Reading a nanobody interface against a DjlA-like domain

A helical glutamate, flanked by hydrophobic side chains, marks the binding site on this target, a co-chaperone DjlA N-terminal domain-containing protein from Methyloceanibacter. The binder is a nanobody (VHH). All structures here are predictions, and effects on binding are computed from them rather than measured.

Target sequence: MANRAHFRTIGRAETQEEEPAVSDEISKCDVILRAMVAMAGADGHLDSREVSLIQEIYEDCTGKALAADAVARAAQENTEAEFRDSLVAITPSLDHITKDEILCAAYRVLLADNRVAGEERKELHDMAKALKVSEIHLSALLEELAATLHQ

Starting nanobody: QWQLVESGGGLVQAGGSLRLSCTASGFTVRRADMGWYRQTAGNEREWVAAIYVYGAIRYADSVKGRFTISRDNAKNTVYLQMNSLKPEDTAVYYCAAMDPNTPVTNVEFDYWGQGTPVTVSS

This is the structural model for those sequences.
Amino acid sequence: MANRAHFRTIGRAETQEEEPAVSDEISKCDVILRAMVAMAGADGHLDSREVSLIQEIYEDCTGKALAADAVARAAQENTEAEFRDSLVAITPSLDHITKDEILCAAYRVLLADNRVAGEERKELHDMAKALKVSEIHLSALLEELAATLHQ
Amino acid sequence: QWQLVESGGGLVQAGGSLRLSCTASGFTVRRADMGWYRQTAGNEREWVAAIYVYGAIRYADSVKGRFTISRDNAKNTVYLQMNSLKPEDTAVYYCAAMDPNTPVTNVEFDYWGQGTPVTVSS
């Protein structure tokens, strides 16, 4: 029923005069990057593999370099709780594919850390809740992603 | 700058298989949302499949279980493996790409190839 294409067409005008909440101006790359940073900081430990992944994605999306200490600062400043609150605010603007991609990117960070971390798994489920993605849908999505990563 | 070239189309009997290729230049397929569309004469392009940057994969209901989209980053190429082909799959197939550095409200693919025709004979 709700057609995301129609919403986008109407909402694009030159309306960004003030500092808006996270809305039409935020890029898909920025939201994904924030999700990855929030996951990397979830257990209080920044693994070098997680930092490298975040740097690579940021540079690919934006064309700008991102220093490792900037990743660390962002992880400290962008707590998982604050990110989840911002997700709640922008969830009505997100189509279901973007929601899936946020969750996939978050899961990739979880996998990049070779340690099993209950806090990061809980954070992933909390992100899904903020995005109004059901547990059944999340489980199906992660199963699909895990299968492609194993080949 | 961004360019997409499709190949692999042709004539095939119903029940047969084809693999379409989409080779990109000017960007890395690993870091773009990639999709396949098809068009029959007199109709709008119909979405077929997409593979998104962070792992989501989607198929149109009409092709689920028969078609598989995949990515080969070393060749900068996206594939559409089409199995159990039916006459109604006859169309010109287009590769499409979307720059991930676009607003979250953008759901349309911006870049298109020239198309590769597929004919499935009964």

Numbering runs sequentially along each chain, with no antibody scheme. At the start, the binder's CDR2 sits against that glutamate, target E101. Its CDR1 arginines pair with target E56 and D60, and its CDR3 makes backbone hydrogen bonds with target I26 and K28. Each mutant is built from, and compared with, the best design so far, called the incumbent.

1. What happens when CDR3 takes N to W at position 106 and V to E at position 107? The mutant is expected to be a much weaker binder. Binder N106 has a backbone hydrogen bond to target K28, and binder V107 rests against target D95. A glutamate beside that aspartate may be repelled, but the mutant has no reliable predicted placement to confirm this.

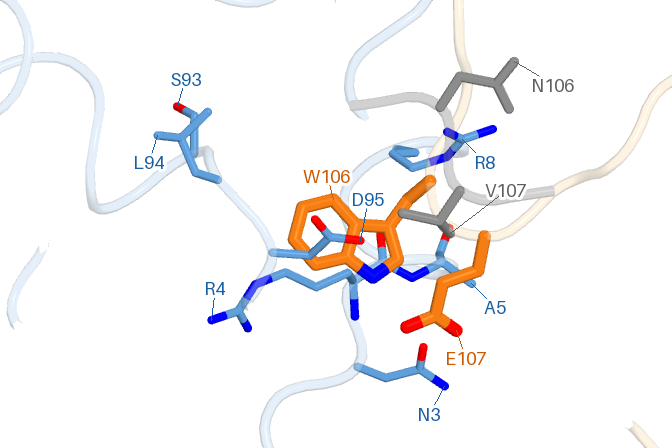
N to W at position 106 and V to E at position 107, overlaid on the incumbent's pose near target S93, L94 and D95, with old side chains gray, new ones orange and target residues blue. Here and below, any dashes link polar atoms that lie close in one sampled model; the text follows the consensus of the predictions, so the two can differ.

2. How about V to D at position 104 with N to Y at position 106? A far weaker binder is expected, with no dependable pose. Binder V104 nestles among target I26, K28, V31 and L94. Burying a charge in such greasy surroundings is probably costly, though the tyrosine may contribute.

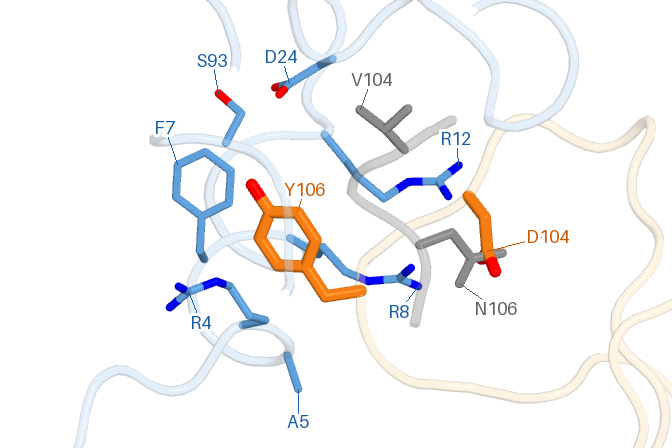
V to D at position 104 and N to Y at position 106, overlaid near target R8, D24 and S93.

3. What follows from Y to V at position 54 in CDR2 and M to R at position 98 in CDR3? This mutant is expected to be a stronger binder and becomes the incumbent. The valine keeps the tyrosine's packing against target I32 and E101, while the backbone hydrogen bond moves from target E101 to R108. Where the methionine only grazes target K28, the arginine forms a salt bridge with target D95, despite K28's like charge nearby. The pose shifts, pairing binder K64 with target E144 but separating binder R31 from target D60. Either mutation could drive the gain.

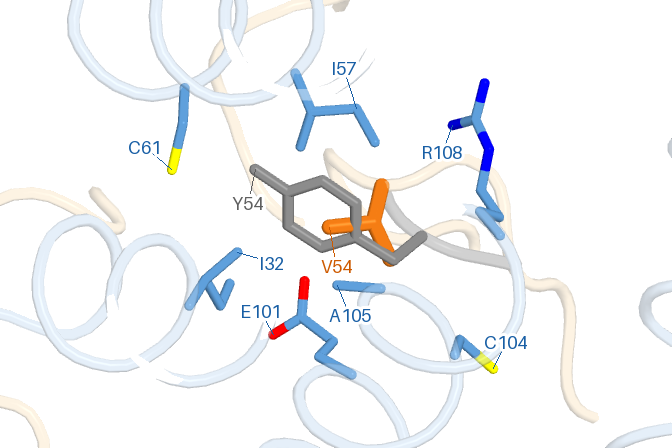
Y to V at position 54, among target I32, I57, E101, C104 and R108.

4. What of R to S at position 58 with V to I at position 107? A stronger binder is expected, and both mutations carry forward. The serine gives up a salt bridge to target D100 and finds no lasting partner. Binder position 107 moves from target D95 to K28, whose hydrocarbon stem may suit isoleucine, and binder R98 gains a hydrogen bond to target T98. These gains may outweigh the lost bridge.

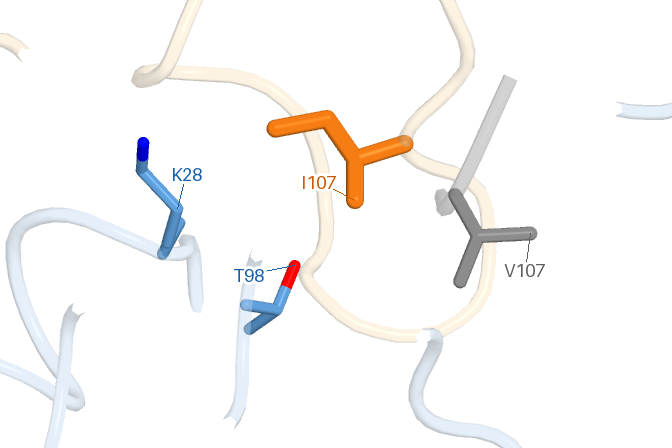
V to I at position 107 beside target K28 and T98, with the earlier binder overlaid on the new pose.

5. How does R to H at position 30 fare alongside P to I at position 103? The mutant is expected to be a much weaker binder, and its placement is uncertain. Histidine, shorter and mostly neutral, is unlikely to keep binder R30's salt bridge to target D60. Binder P103 only brushes target D24 through S27, but its rigidity may shape CDR3.

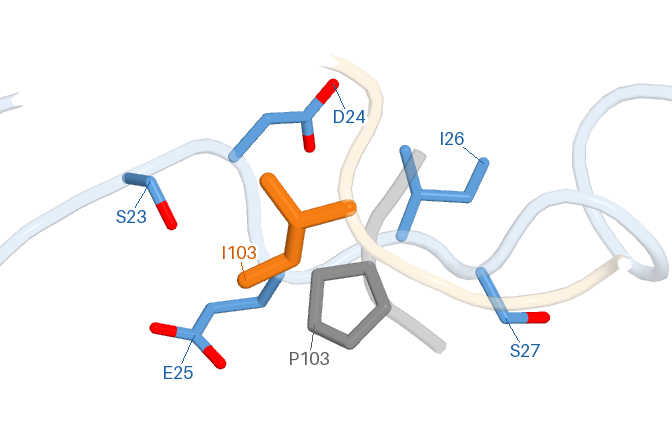
P to I at position 103, overlaid beside target S23 through S27.

6. What comes of R to S at position 31 and V to Q at position 54? The expectation is a far weaker binder that cannot be placed reliably. Binder R31 lies against target G63, while binder V54 touches target I32, I57 and E101. A polar amide may sit poorly against those isoleucines, although the serine's share is unknown.

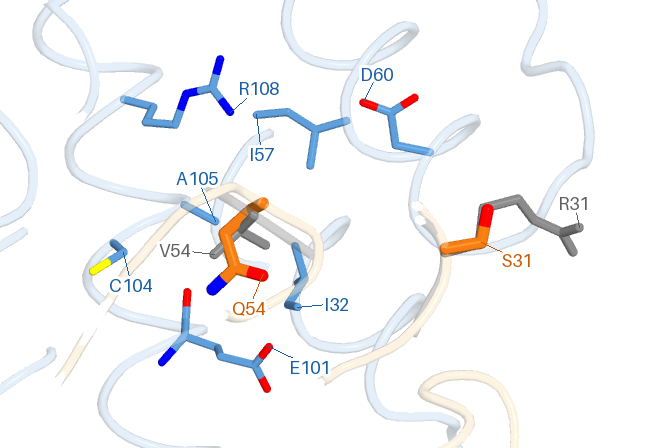
R to S at position 31 and V to Q at position 54, overlaid near target I32, I57, D60 and E101.

7. And S to R at position 58 with P to S at position 103? This pair is expected to make a much weaker binder, without a trustworthy pose. Neither replaced residue has a firm target contact, so contacts do not explain it. Earlier incumbents accommodate arginine at 58, which casts some suspicion on the loss of proline.

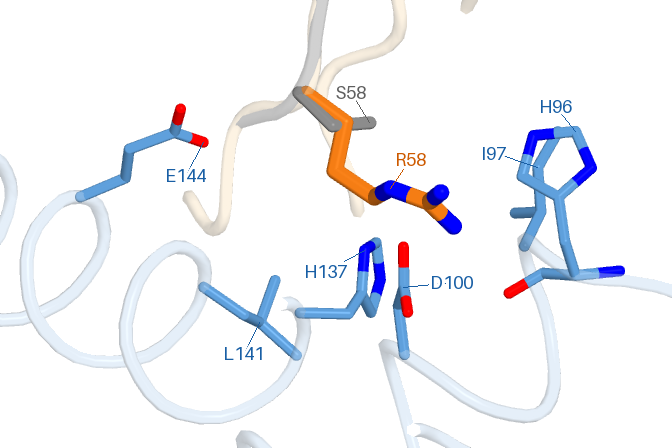
S to R at position 58, overlaid near target I97, D100 and E144.

8. What do Y to V at position 52 and T to I at position 102 do? They are expected to give a far weaker binder with no settled placement. Binder Y52 lies across target I97 and E101, a span valine probably cannot cover. Binder T102 bonds backbone to backbone with target K28, so any effect of isoleucine may be indirect.

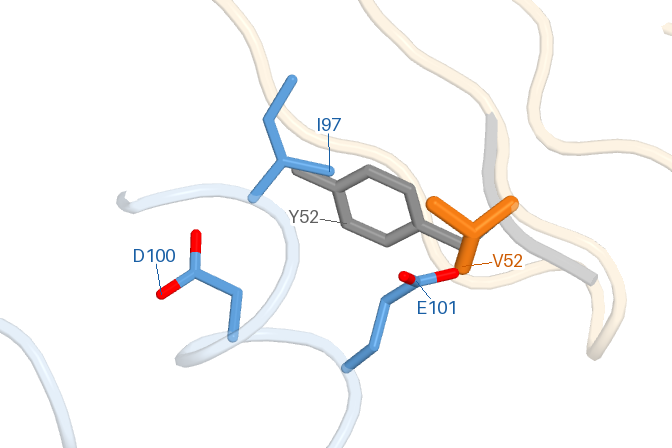
Y to V at position 52, overlaid against target I97, D100 and E101.

9. What if S to R at position 58 comes with N to L at position 106? A much weaker binder is expected, and no pose is convincing. Neither position holds a steady target contact in the incumbent, which leaves the result unexplained.

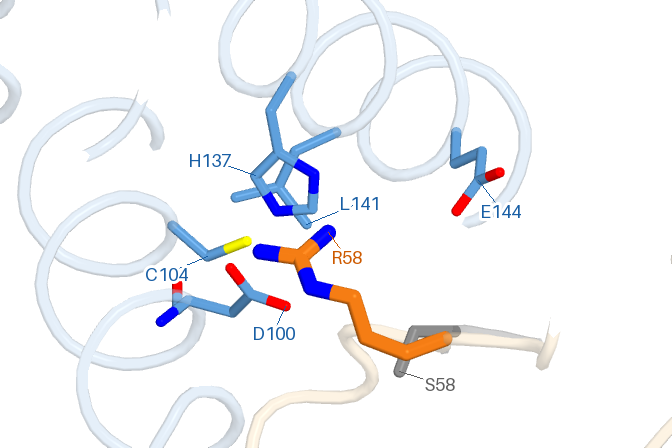
S to R at position 58, overlaid near target D100, C104 and L141.

10. How does CDR3 respond to T to Y at position 105 and F to V at position 109? The mutant is expected to be a far weaker binder, lacking a reliable pose. Binder T105 fits against target D24 and S93, and binder F109 against target I97. Tyrosine may crowd the first spot while valine underfills the second.

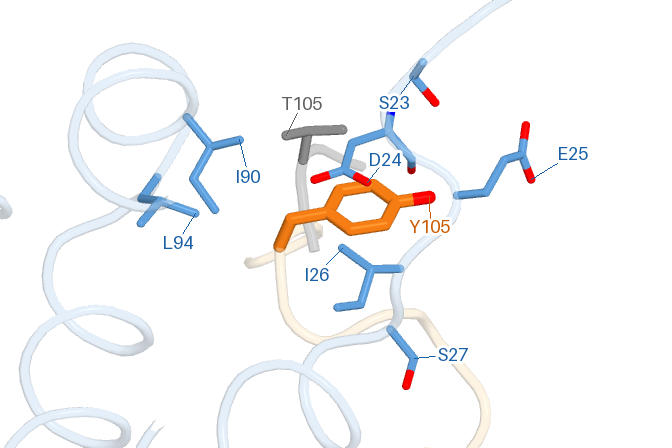
T to Y at position 105, overlaid near target D24, I26, I90 and L94.

11. What about R to G at position 98 with N to P at position 106? Expect a much weaker binder, with no clear predicted placement. Binder R98 forms salt bridges with target D95 and E101, leans on target I97 and hydrogen-bonds to target T98. Glycine has no side chain to do this work, and either newcomer could distort the loop.

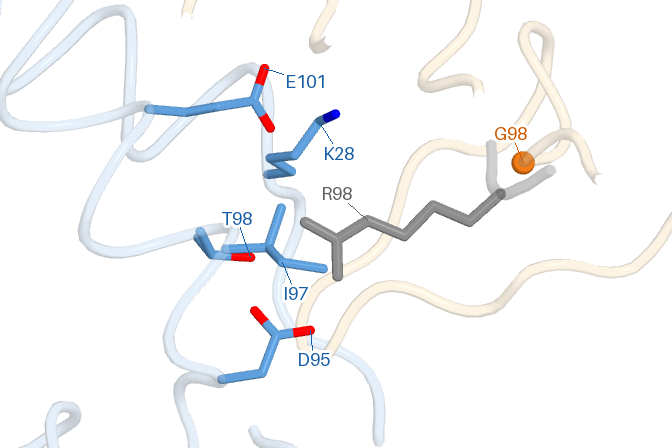
R to G at position 98, with target K28, D95, I97, T98 and E101.

12. Where do R to N at position 31 and Y to E at position 52 lead? The result is expected to be a far weaker binder of uncertain pose. Binder R31 touches target G63, and binder Y52 covers target I97 and E101. Replacing that ring with an acid plausibly sacrifices packing and adds repulsion from target E101.

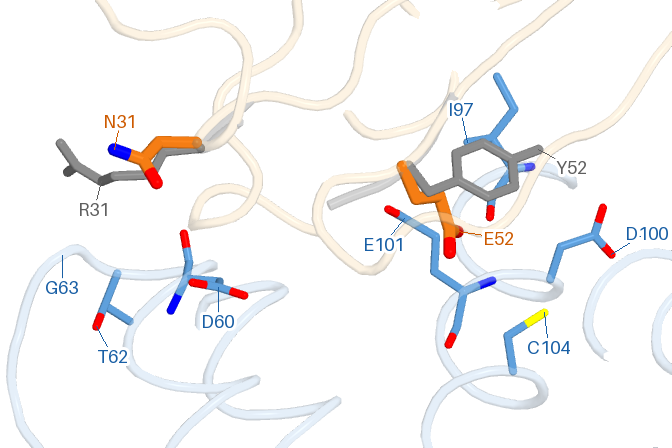
R to N at position 31 and Y to E at position 52, overlaid near target G63, I97 and E101.

13. What is the effect of T to V at position 105 with N to R at position 106? A much weaker binder is expected, again without a dependable pose. Valine keeps the shape of binder T105 but removes a hydroxyl that may suit target D24 and S93. Binder N106 has no steady partner, so it may matter through loop shape.

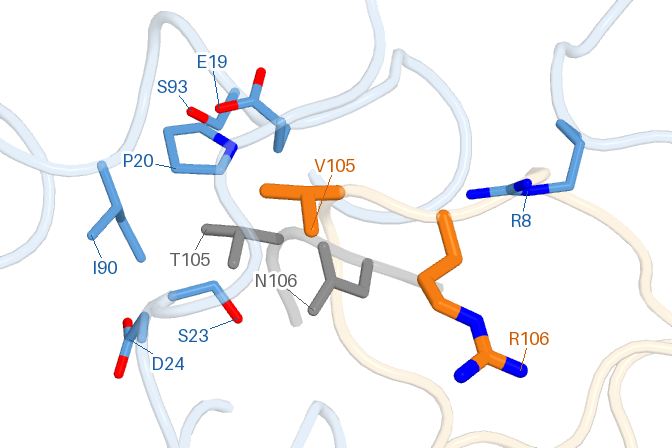
T to V at position 105 and N to R at position 106, overlaid near target S23, D24 and S93.

14. How do V to A at position 54 and T to Q at position 102 compare? The mutant is expected to be about as strong a binder as the incumbent, which stays. Alanine loses contact with target I32 and I57 but adds a backbone hydrogen bond to target E101, perhaps in compensation. Glutamine only skims target I26 through K28, losing the threonine's backbone bond to K28.

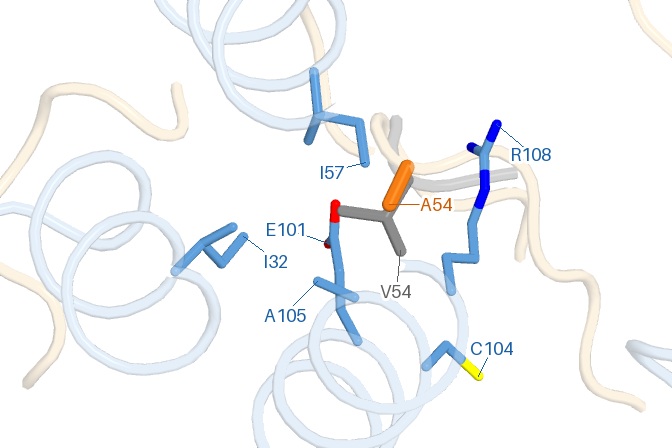
V to A at position 54, among target I32, I57, E101 and R108.

15. What happens with A to L at position 56 and I to T at position 107? This mutant is expected to be a much stronger binder and becomes the incumbent. Alanine touches only target C104, whereas leucine also reaches target D100 and E101, probably filling spare room. Binder position 107 moves from target K28 to D95, which may welcome a small polar neighbour. As the pose shifts, binder V54 meets target C104, binder V104 meets target I26 and binder N101 hydrogen-bonds to target S27, while binder R98 releases target D95 and T98. The credit belongs to the pair.

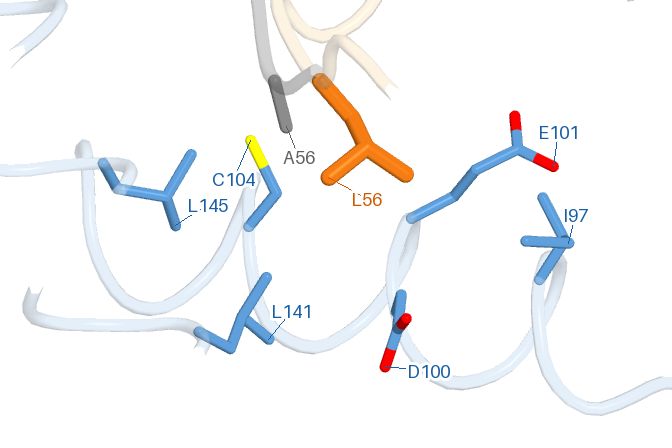
A to L at position 56, near target D100, E101, C104 and L141.

16. What results from R to N at position 30 and R to Y at position 98? The mutant is expected to be a far weaker binder. Binder R30's salt bridges to target E56 and D60 give way to a hydrogen bond with D60. The tyrosine rests against target K28 but forfeits the arginine's bridge to target E101. The pose shifts, and binder N101 loses its bond to target S27. Neutral contacts appear to be poor substitutes for these charge pairs.

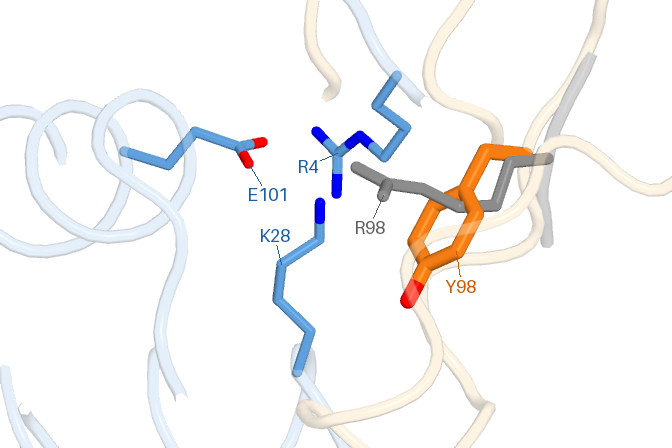
R to Y at position 98, with target R4, K28 and E101.

The best design is mutant 15, which is expected to be a much stronger binder than the start and has a confidently predicted interface. It differs from the start in carrying V54, L56, S58, R98 and T107.

Final nanobody: QWQLVESGGGLVQAGGSLRLSCTASGFTVRRADMGWYRQTAGNEREWVAAIYVVGLISYADSVKGRFTISRDNAKNTVYLQMNSLKPEDTAVYYCAARDPNTPVTNTEFDYWGQGTPVTVSS

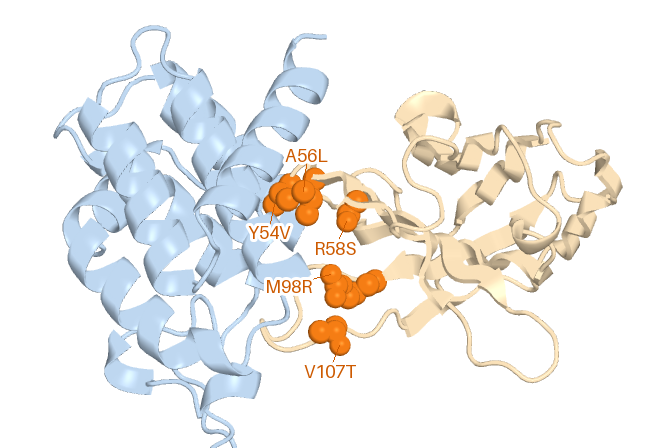
The whole final complex, with the target pale blue, the binder pale orange and side chains that differ from the start as orange spheres.

What does this target want from a binder? Because the mutations come in pairs, each preference is an inference. The predictions favor arginines at binder positions 30 and 31, facing target E56, E59 and D60, and at binder position 98, facing target E101. Around that glutamate and target I32, I97 and C104, they favor uncharged CDR2 packing: an aromatic ring at 52, a compact nonpolar side chain at 54 and leucine at 56.

In CDR3, the predictions favor backbone pairing with target I26 and K28, hydrophobic binder V104 against target V31 and L94, and small polar threonines at binder positions 105 and 107 beside target D24 and D95. Binder P103, N106 and F109 seem best left alone. The predictions weigh against removing the arginines at binder positions 30, 31 and 98, putting glutamine at 54, or introducing acids at 52, 104 or 107.